# Tuning a nanobody against a Pseudomonas phage tail assembly chaperone-like protein

The target is a phage tail assembly chaperone-like domain-containing protein from Pseudomonas.

Target sequence: MPYVQRTESGRIFGQFANLQPGFAEEWIEEGSPELSPIDPDQLALAERVWRDGELVAVMWLRERHRDQLEIEAPTTLTGEQFKELLVYMQALRDWPQSPDFPASQHRPISPTWLAGQIE

Starting nanobody, numbered sequentially rather than by an antibody scheme: QVQLQESGGGLVQAGGSLRLSCAASGSLSSKTILGWYRQAPGKQRELVAVIYRRVTNYADSVKGRFTISRDNAKNTVYLQMDSLRPEDTAVYYCNAQDFGYGYKNYWGQGTQVTVSS

Modelled complex:
Amino acid sequence: MPYVQRTESGRIFGQFANLQPGFAEEWIEEGSPELSPIDPDQLALAERVWRDGELVAVMWLRERHRDQLEIEAPTTLTGEQFKELLVYMQALRDWPQSPDFPASQHRPISPTWLAGQIE
Amino acid sequence: QVQLQESGGGLVQAGGSLRLSCAASGSLSSKTILGWYRQAPGKQRELVAVIYRRVTNYADSVKGRFTISRDNAKNTVYLQMDSLRPEDTAVYYCNAQDFGYGYKNYWGQGTQVTVSS
């Protein structure tokens, strides 16, 4: 019946029979799925699904902006917002090649204005 | 904050079907990655299926036989399992990964699936 130590991402990396003041004070029931490690290849698969889902969620913003430019219409996103979008999309495409992949706490960070557009 | 409860497991003959459900007792946003994992006795837990937004992926061993789906209105994720084989016998766990400040990873307690020949 272990007390556990977690990484900043929340992953368990230390288990102890007794409370460890200062670093392992959280008790987890024996048999908890969190005590069974997931194969790193399985984590990478799920992380790629996240990356692909993010790209799908924002692709229409890029296409709309480009269409608006092509017909010389006023754009809905500012030029700065469009640049930030492209930077984020490129970071998403590059995510599986990052040395931090598949650690979810190191995922590319979206522009703050983006959440209001895709939800 | 989120509690996951699996249901729908049981004993089924090879070639049969089961549908697993996982209900969440909290708010699951469209930014939550949902998945099904399984663990057979003496083996590591393995990914079965994962869904985020409308993107899905499956373990090769279940591709074409299993389908993951999500009902956001019911805060529920499903796993439709068709053409079941004895090697699909395992405890099946629901998983929710809520990413954002403080990253949170939730697991259900599991539901047993047993496929007899």
């Amino acid at each position: 019946m272990p007390y556990v130590q977690r990484t900043e991402s929340g992953r368990i990396f230390g288990q102890f029979a007794n409370l460890q003041p200062g670093f392992a004070e959280e008790w987890i029931e024996e048999g908890s799925p969190e005590l069974s490690p997931i194969d790193p290849d399985q984590l990478a698969l799920a992380e790629r699904v996240w990356r692909d889902g993010e790209l799908v969620a924002v692709m229409w913003l890029r296409e709309r902006h480009r269409d608006q430019l092509e017909i010389e219409a006023p754009t809905t996103l500012t030029g700065e917002q469009f640049k930030e979008l492209l930077v984020y999309m490129q970071a998403l495409r590059d995510w599986p090649q990052s040395p931090d992949f598949p650690a979810s706490q190191h995922r590319p960070i979206s522009p703050t204005w983006l959440a209001g557009q895709i939800e | 904050q989120v509690q996951l409860q699996e249901s729908g497991g049981g004993l089924v003959q090879a070639g049969g079907s089961l549908r697993l459900s996982c209900a969440a007792s909290g708010s699951l946003s469209s930014k939550t990655i949902l998945g099904w994992y399984r663990q057979a006795p003496g083996k590591q837990r393995e990914l079965v299926a994962v869904i985020y937004r409308r993107v899905t992926n499956y373990a090769d061993s279940v591709k074409g036989r299993f389908t993951i789906s999500r009902d956001n209105a019911k805060n529920t994720v499903y796993l439709q399992m068709d053409s079941l084989r004895p090697e699909d016998t395992a405890v099946y766990y629901c998983n929710a990964q809520d990413f954002g400040y403080g990253y949170k990873n939730y697991w259900g307690q599991g539901t047993q699936v047993t496929v007899s020949s």

All structures and shifts in binding described here are computational predictions, not experimental observations.

## Round 1: I33M

I33M in the binder's CDR1 increases predicted affinity. Isoleucine rests against target W50, whereas methionine meets target A46, one turn earlier on the same helix. A longer, unbranched side chain probably adapts better to this hydrophobic surface. The variant becomes the parent, the best design so far and the base for further changes.

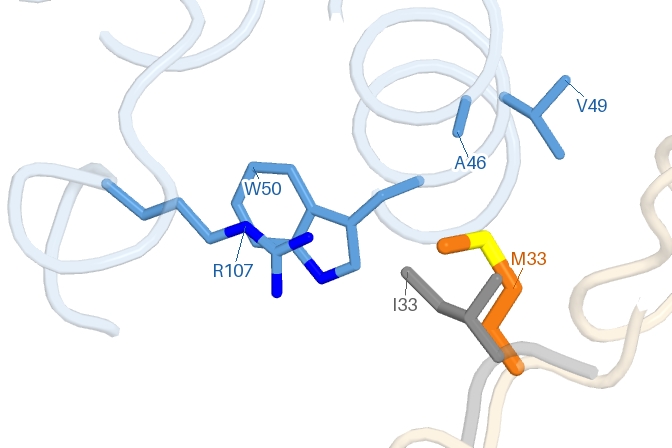
I33M beside target A46, V49, W50 and R107, with the old side chain gray, the new one orange and target residues blue. The close-ups each come from a single predicted structure, whose polar contacts are dashed; the text counts only contacts that most of the models share.

## Round 2: S30Y

With S30Y in CDR1, predicted affinity stays about the same. Serine only grazes target E119, while the tyrosine ring lies against A115, I118 and E119 at the end of the target chain. Chain ends are often mobile and exposed, which may be why covering this one brings no clear benefit. The parent keeps S30.

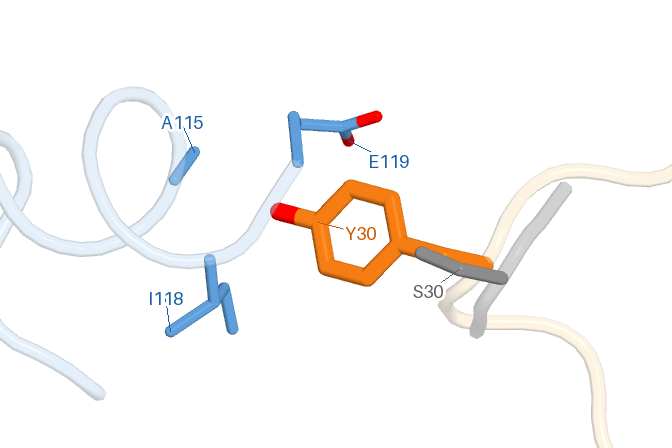
S30Y with target A115, I118 and E119.

## Round 3: V50H and N105H

Combining V50H in CDR2 with N105H in CDR3 sharply decreases predicted affinity. In the parent, V50 sits against target A46 and V49, and N105 has no stable partner. The variant cannot be placed reliably on the target, so its contacts are unknown. A larger, polar ring at binder position 50 could crowd the helix, but the effects of the two changes cannot be separated. Both are dropped.

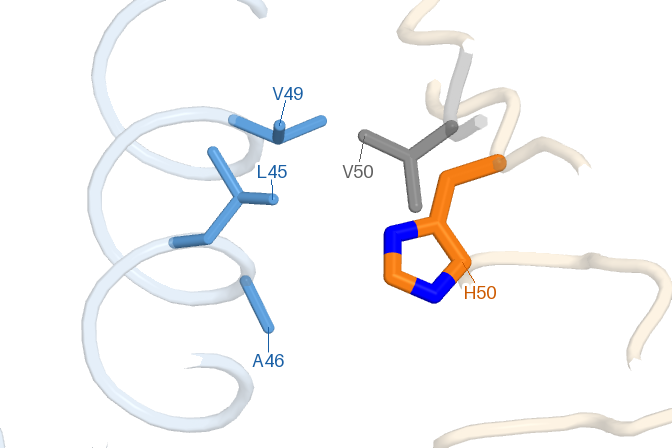
V50H with target L45, A46 and V49.

## Round 4: S30N and F99Y

S30N in CDR1 and F99Y in CDR3 together increase predicted affinity. Where serine only brushes target E119, asparagine settles against it and hydrogen bonds to its backbone. Binder F99 touches target W50 and R107, and Y99 retains only R107. The longer reach of the amide is a plausible source of the gain, though neither change is tested alone here. Both enter the parent.

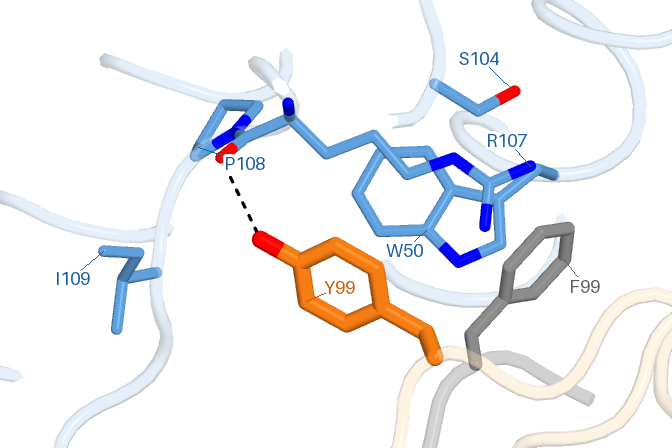
F99Y with target W50, S104, R107, P108 and I109.

## Round 5: V55I

V55I in CDR2 leaves predicted affinity essentially unchanged. Valine and isoleucine both lie against target V49, D52 and G53. The site appears to accept either branched hydrophobic side chain, and the extra carbon finds no new partner. V55 stays.

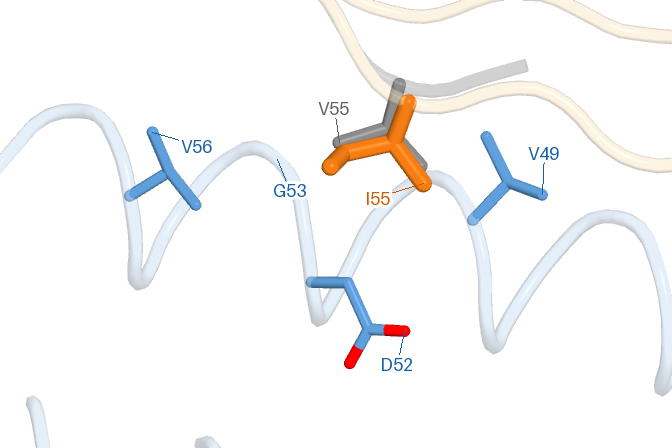
V55I with target V49, D52, G53 and V56.

## Round 6: I51V

After I51V in CDR2, predicted affinity is level with the parent's. Either residue makes only glancing contact with target V49, so trimming the side chain probably costs the interface little. Elsewhere, binder Y99 gains contact with target W50 and a hydrogen bond to the backbone of target P108, without a net benefit. I51 is retained.

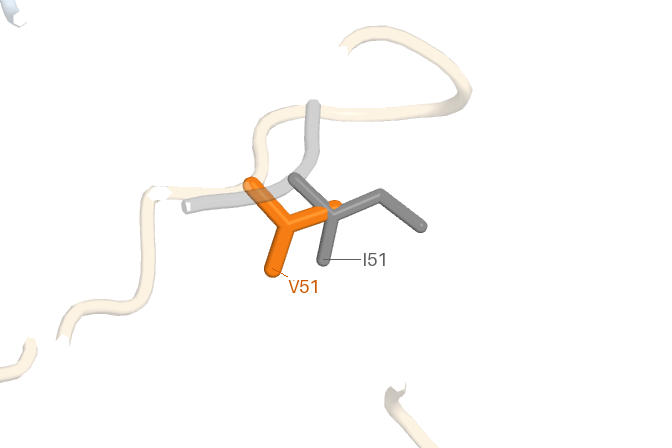
I51V, with no target residue near enough to be drawn.

## Round 7: V55K

V55K decreases predicted affinity. Lysine still meets target D52 and G53, but trades target V49 for V56. Binder N57 moves from target L45 to V49, and binder N30 loses its hydrogen bond to the target E119 backbone.

A positive charge might seem suited to target D52, yet no salt bridge appears. Since valine and isoleucine both cover target V49 and fare alike, losing that hydrophobic contact is a likely part of the cost. The change is discarded.

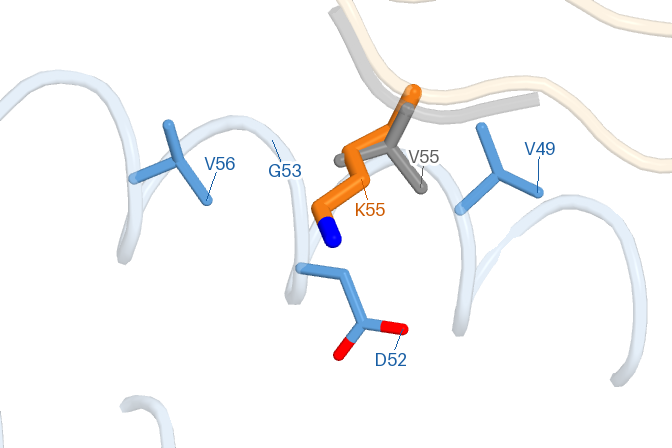
V55K with target V49, D52, G53 and V56.

## Round 8: N30K

N30K makes no appreciable difference to predicted affinity. Lysine gives up asparagine's backbone hydrogen bond to target E119 and only skims that residue, despite their opposite charges. Meanwhile, binder Q39 gains a hydrogen bond to target S36, and binder Y99 reaches target W50. These may offset the loss, or the bond to E119 may be worth little. The parent keeps N30.

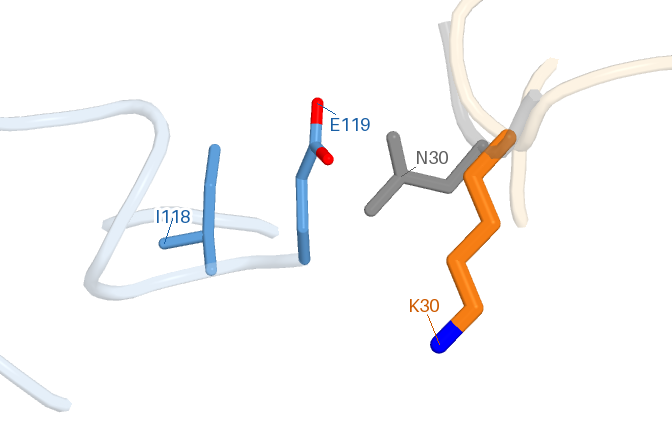
N30K with target I118 and E119.

## Round 9: K31H and V50Y

Pairing K31H in CDR1 with V50Y in CDR2 brings a large decrease in predicted affinity. The parent's K31 makes no lasting contact, while its V50 fits against target A46 and V49. No dependable arrangement of the new complex emerges. As in round 3, a ring replaces this valine, which suggests too little room at position 50, although a second change again prevents firm attribution. Neither is kept.

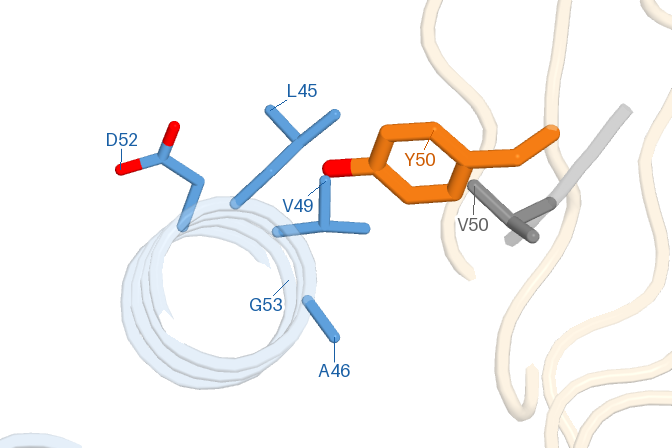
V50Y with target L45, A46, V49, D52 and G53.

## Round 10: Y52R

Y52R, alone in CDR2, decreases predicted affinity steeply. The tyrosine spreads across target V49, W50, G53 and E54, and hydrogen bonds to E54. With arginine, the binder's placement is too uncertain to assign contacts.

Target G53 has no side chain, so it probably leaves a shallow hollow on the helix that suits a flat ring. Arginine could in principle pair with target E54, but apparently cannot replace that fit. Y52 remains.

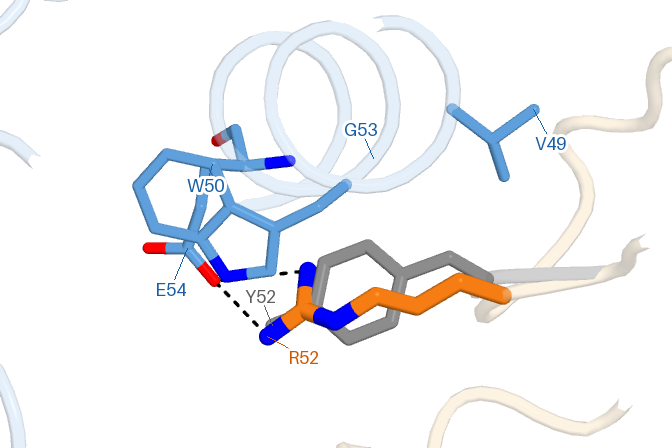
Y52R with target V49, W50, G53 and E54.

## Round 11: N30S and G100S

With N30S in CDR1 and G100S in CDR3, predicted affinity holds steady. S30 loses the hydrogen bond to the target E119 backbone and keeps only a faint contact there. Binder position 100 has no consistent partner as glycine or serine. Unless the changes compensate for each other, that hydrogen bond matters less than round 4 suggests. The parent is unchanged.

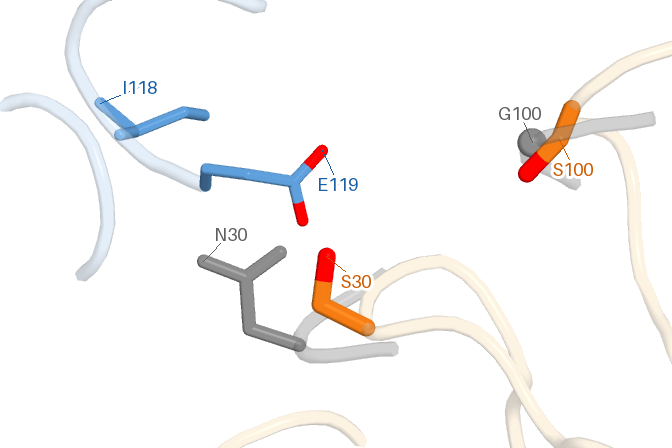
N30S and G100S with target I118 and E119.

## Round 12: N57G

N57G in CDR2 greatly increases predicted affinity. Asparagine leans on target L45, whereas glycine only lightly touches target L45 and V49, and the binder shifts its position. Binder M33 gains target V49, and framework Q44 gains target P37. In exchange, binder V50 leaves target A46 and binder Y103 leaves target S104.

Removing the side chain may let the nanobody settle more comfortably on the helix, or glycine may permit a more favorable backbone shape. The contacts alone do not explain the size of the gain. G57 joins the parent.

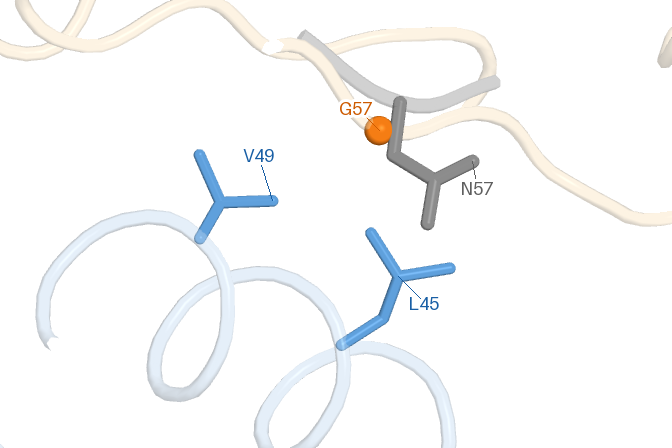
N57G with target L45 and V49.

## Round 13: N30S

N30S, now made alone on the new parent, has little effect on predicted affinity. In the shifted complex, N30 merely grazes target I118 and E119, while serine hydrogen bonds to E119. Binder Y103 picks up target A17, and binder Q44 loses target P37. A hydrogen bond at this edge seems to add little, perhaps because water competes for the same groups. N30 stays.

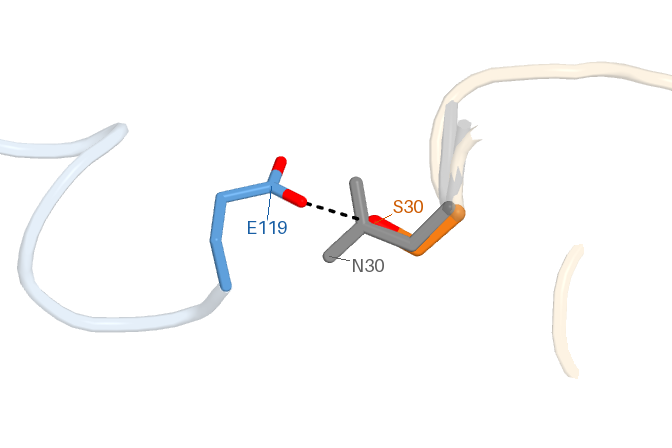
N30S with target E119, the old binder laid onto the new pose.

## Round 14: V50T and Y58R

The CDR2 changes V50T and Y58R leave predicted affinity about where it is. Threonine preserves valine's contact with target V49, and binder position 58 remains at the fringe of target L45. Framework L47 gains target A46, while binder R53 loses target G53.

Threonine is polar but shaped much like valine. Set beside the histidine and tyrosine variants, this suggests that size matters more than strict hydrophobicity at position 50. Neither change is carried forward.

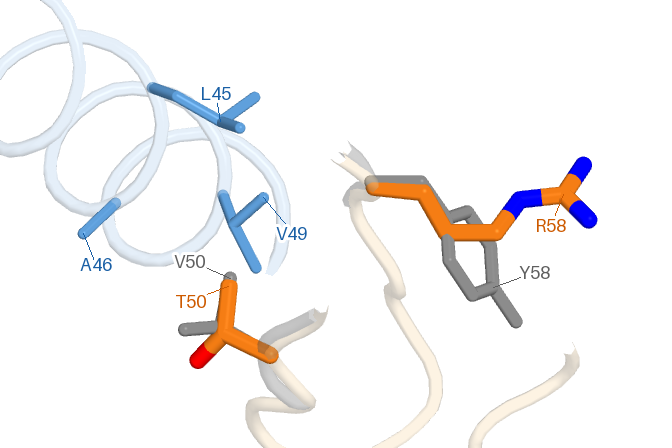
V50T and Y58R with target L45, A46 and V49, the old binder laid onto the new pose.

## Round 15: Y103T

Y103T in CDR3 gives a predicted affinity similar to the parent's. Neither side chain holds a persistent contact with the target. The binder shifts, its Y99 exchanging target S104 for W50 and its Q44 leaving target P37. The ring at position 103 therefore looks dispensable in this parent, but the change is not adopted.

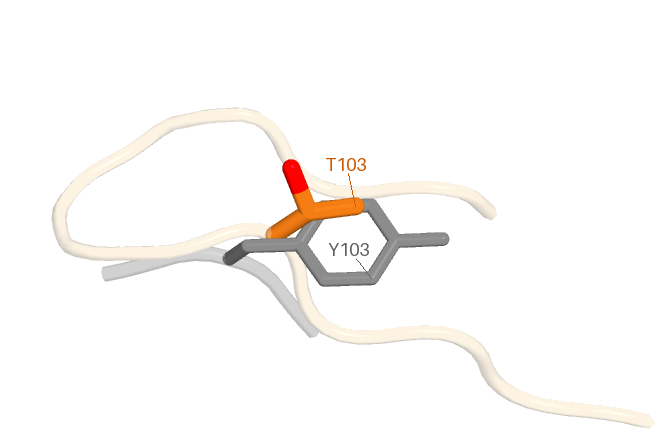
Y103T, the old binder laid onto the new pose, with no target residue near enough to be drawn.

## Round 16: N30S and Y99F

Making N30S and Y99F together produces no clear change in predicted affinity. S30 rests against target E119, which N30 only brushes. F99 meets target S104 and R107 just as Y99 does, and binder R53 loses target G53. This pair reverses round 4, so the earlier benefit appears to depend on context and may fade once G57 repositions the binder. The parent stands.

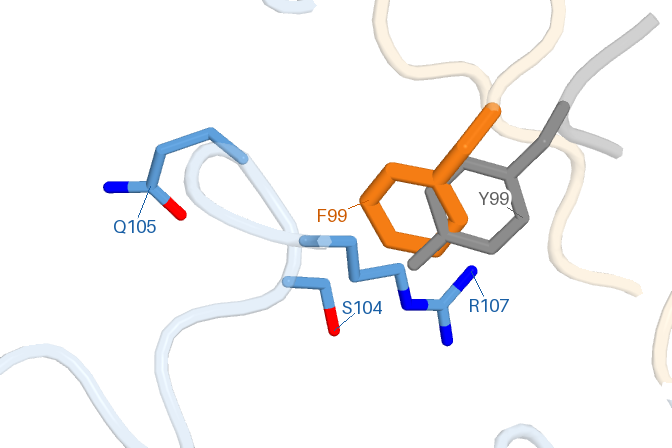
Y99F with target S104, Q105 and R107, the old binder laid onto the new pose.

## The resulting design

The best design comes from round 12 and carries S30N, I33M, N57G and F99Y. Its predicted affinity is far higher than the starting nanobody's, and its interface is modelled with confidence.

Final sequence: QVQLQESGGGLVQAGGSLRLSCAASGSLSNKTMLGWYRQAPGKQRELVAVIYRRVTGYADSVKGRFTISRDNAKNTVYLQMDSLRPEDTAVYYCNAQDYGYGYKNYWGQGTQVTVSS

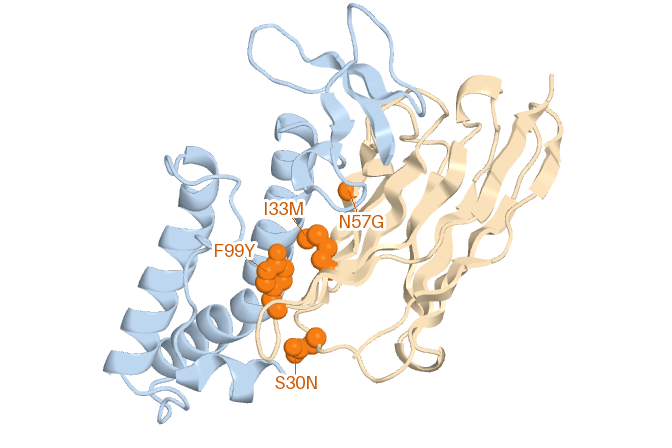
The whole final complex, with the target pale blue, the binder pale orange and side chains that differ from the start as orange spheres.

## What this target wants from a binder

The predictions favor a close fit along the target helix from Q42 to A57. At the center, they favor binder Y52, which covers target W50, G53 and E54 and hydrogen bonds to E54. Around it, they favor a flexible methionine at binder position 33 against target A46, V49 and W50, a compact residue at 50, valine or isoleucine at 55, and glycine over asparagine at 57.

Binder R53 forms a salt bridge with target E54, and framework L47 contacts target Q42 and L45, with a backbone hydrogen bond to Q42. Neither is varied, so their importance is inferred from the structures alone. Binder position 99 offers an aromatic ring to target S104 and R107, where tyrosine and phenylalanine both appear acceptable.

The predictions disfavor arginine at binder position 52 and lysine at 55, even with acidic target residues nearby. Bulky rings at 50 also look unfavorable, though they are tested only alongside other changes. Extra contacts around target E119 bring no consistent increase in predicted affinity, so the fit around target V49 and G53 deserves attention first.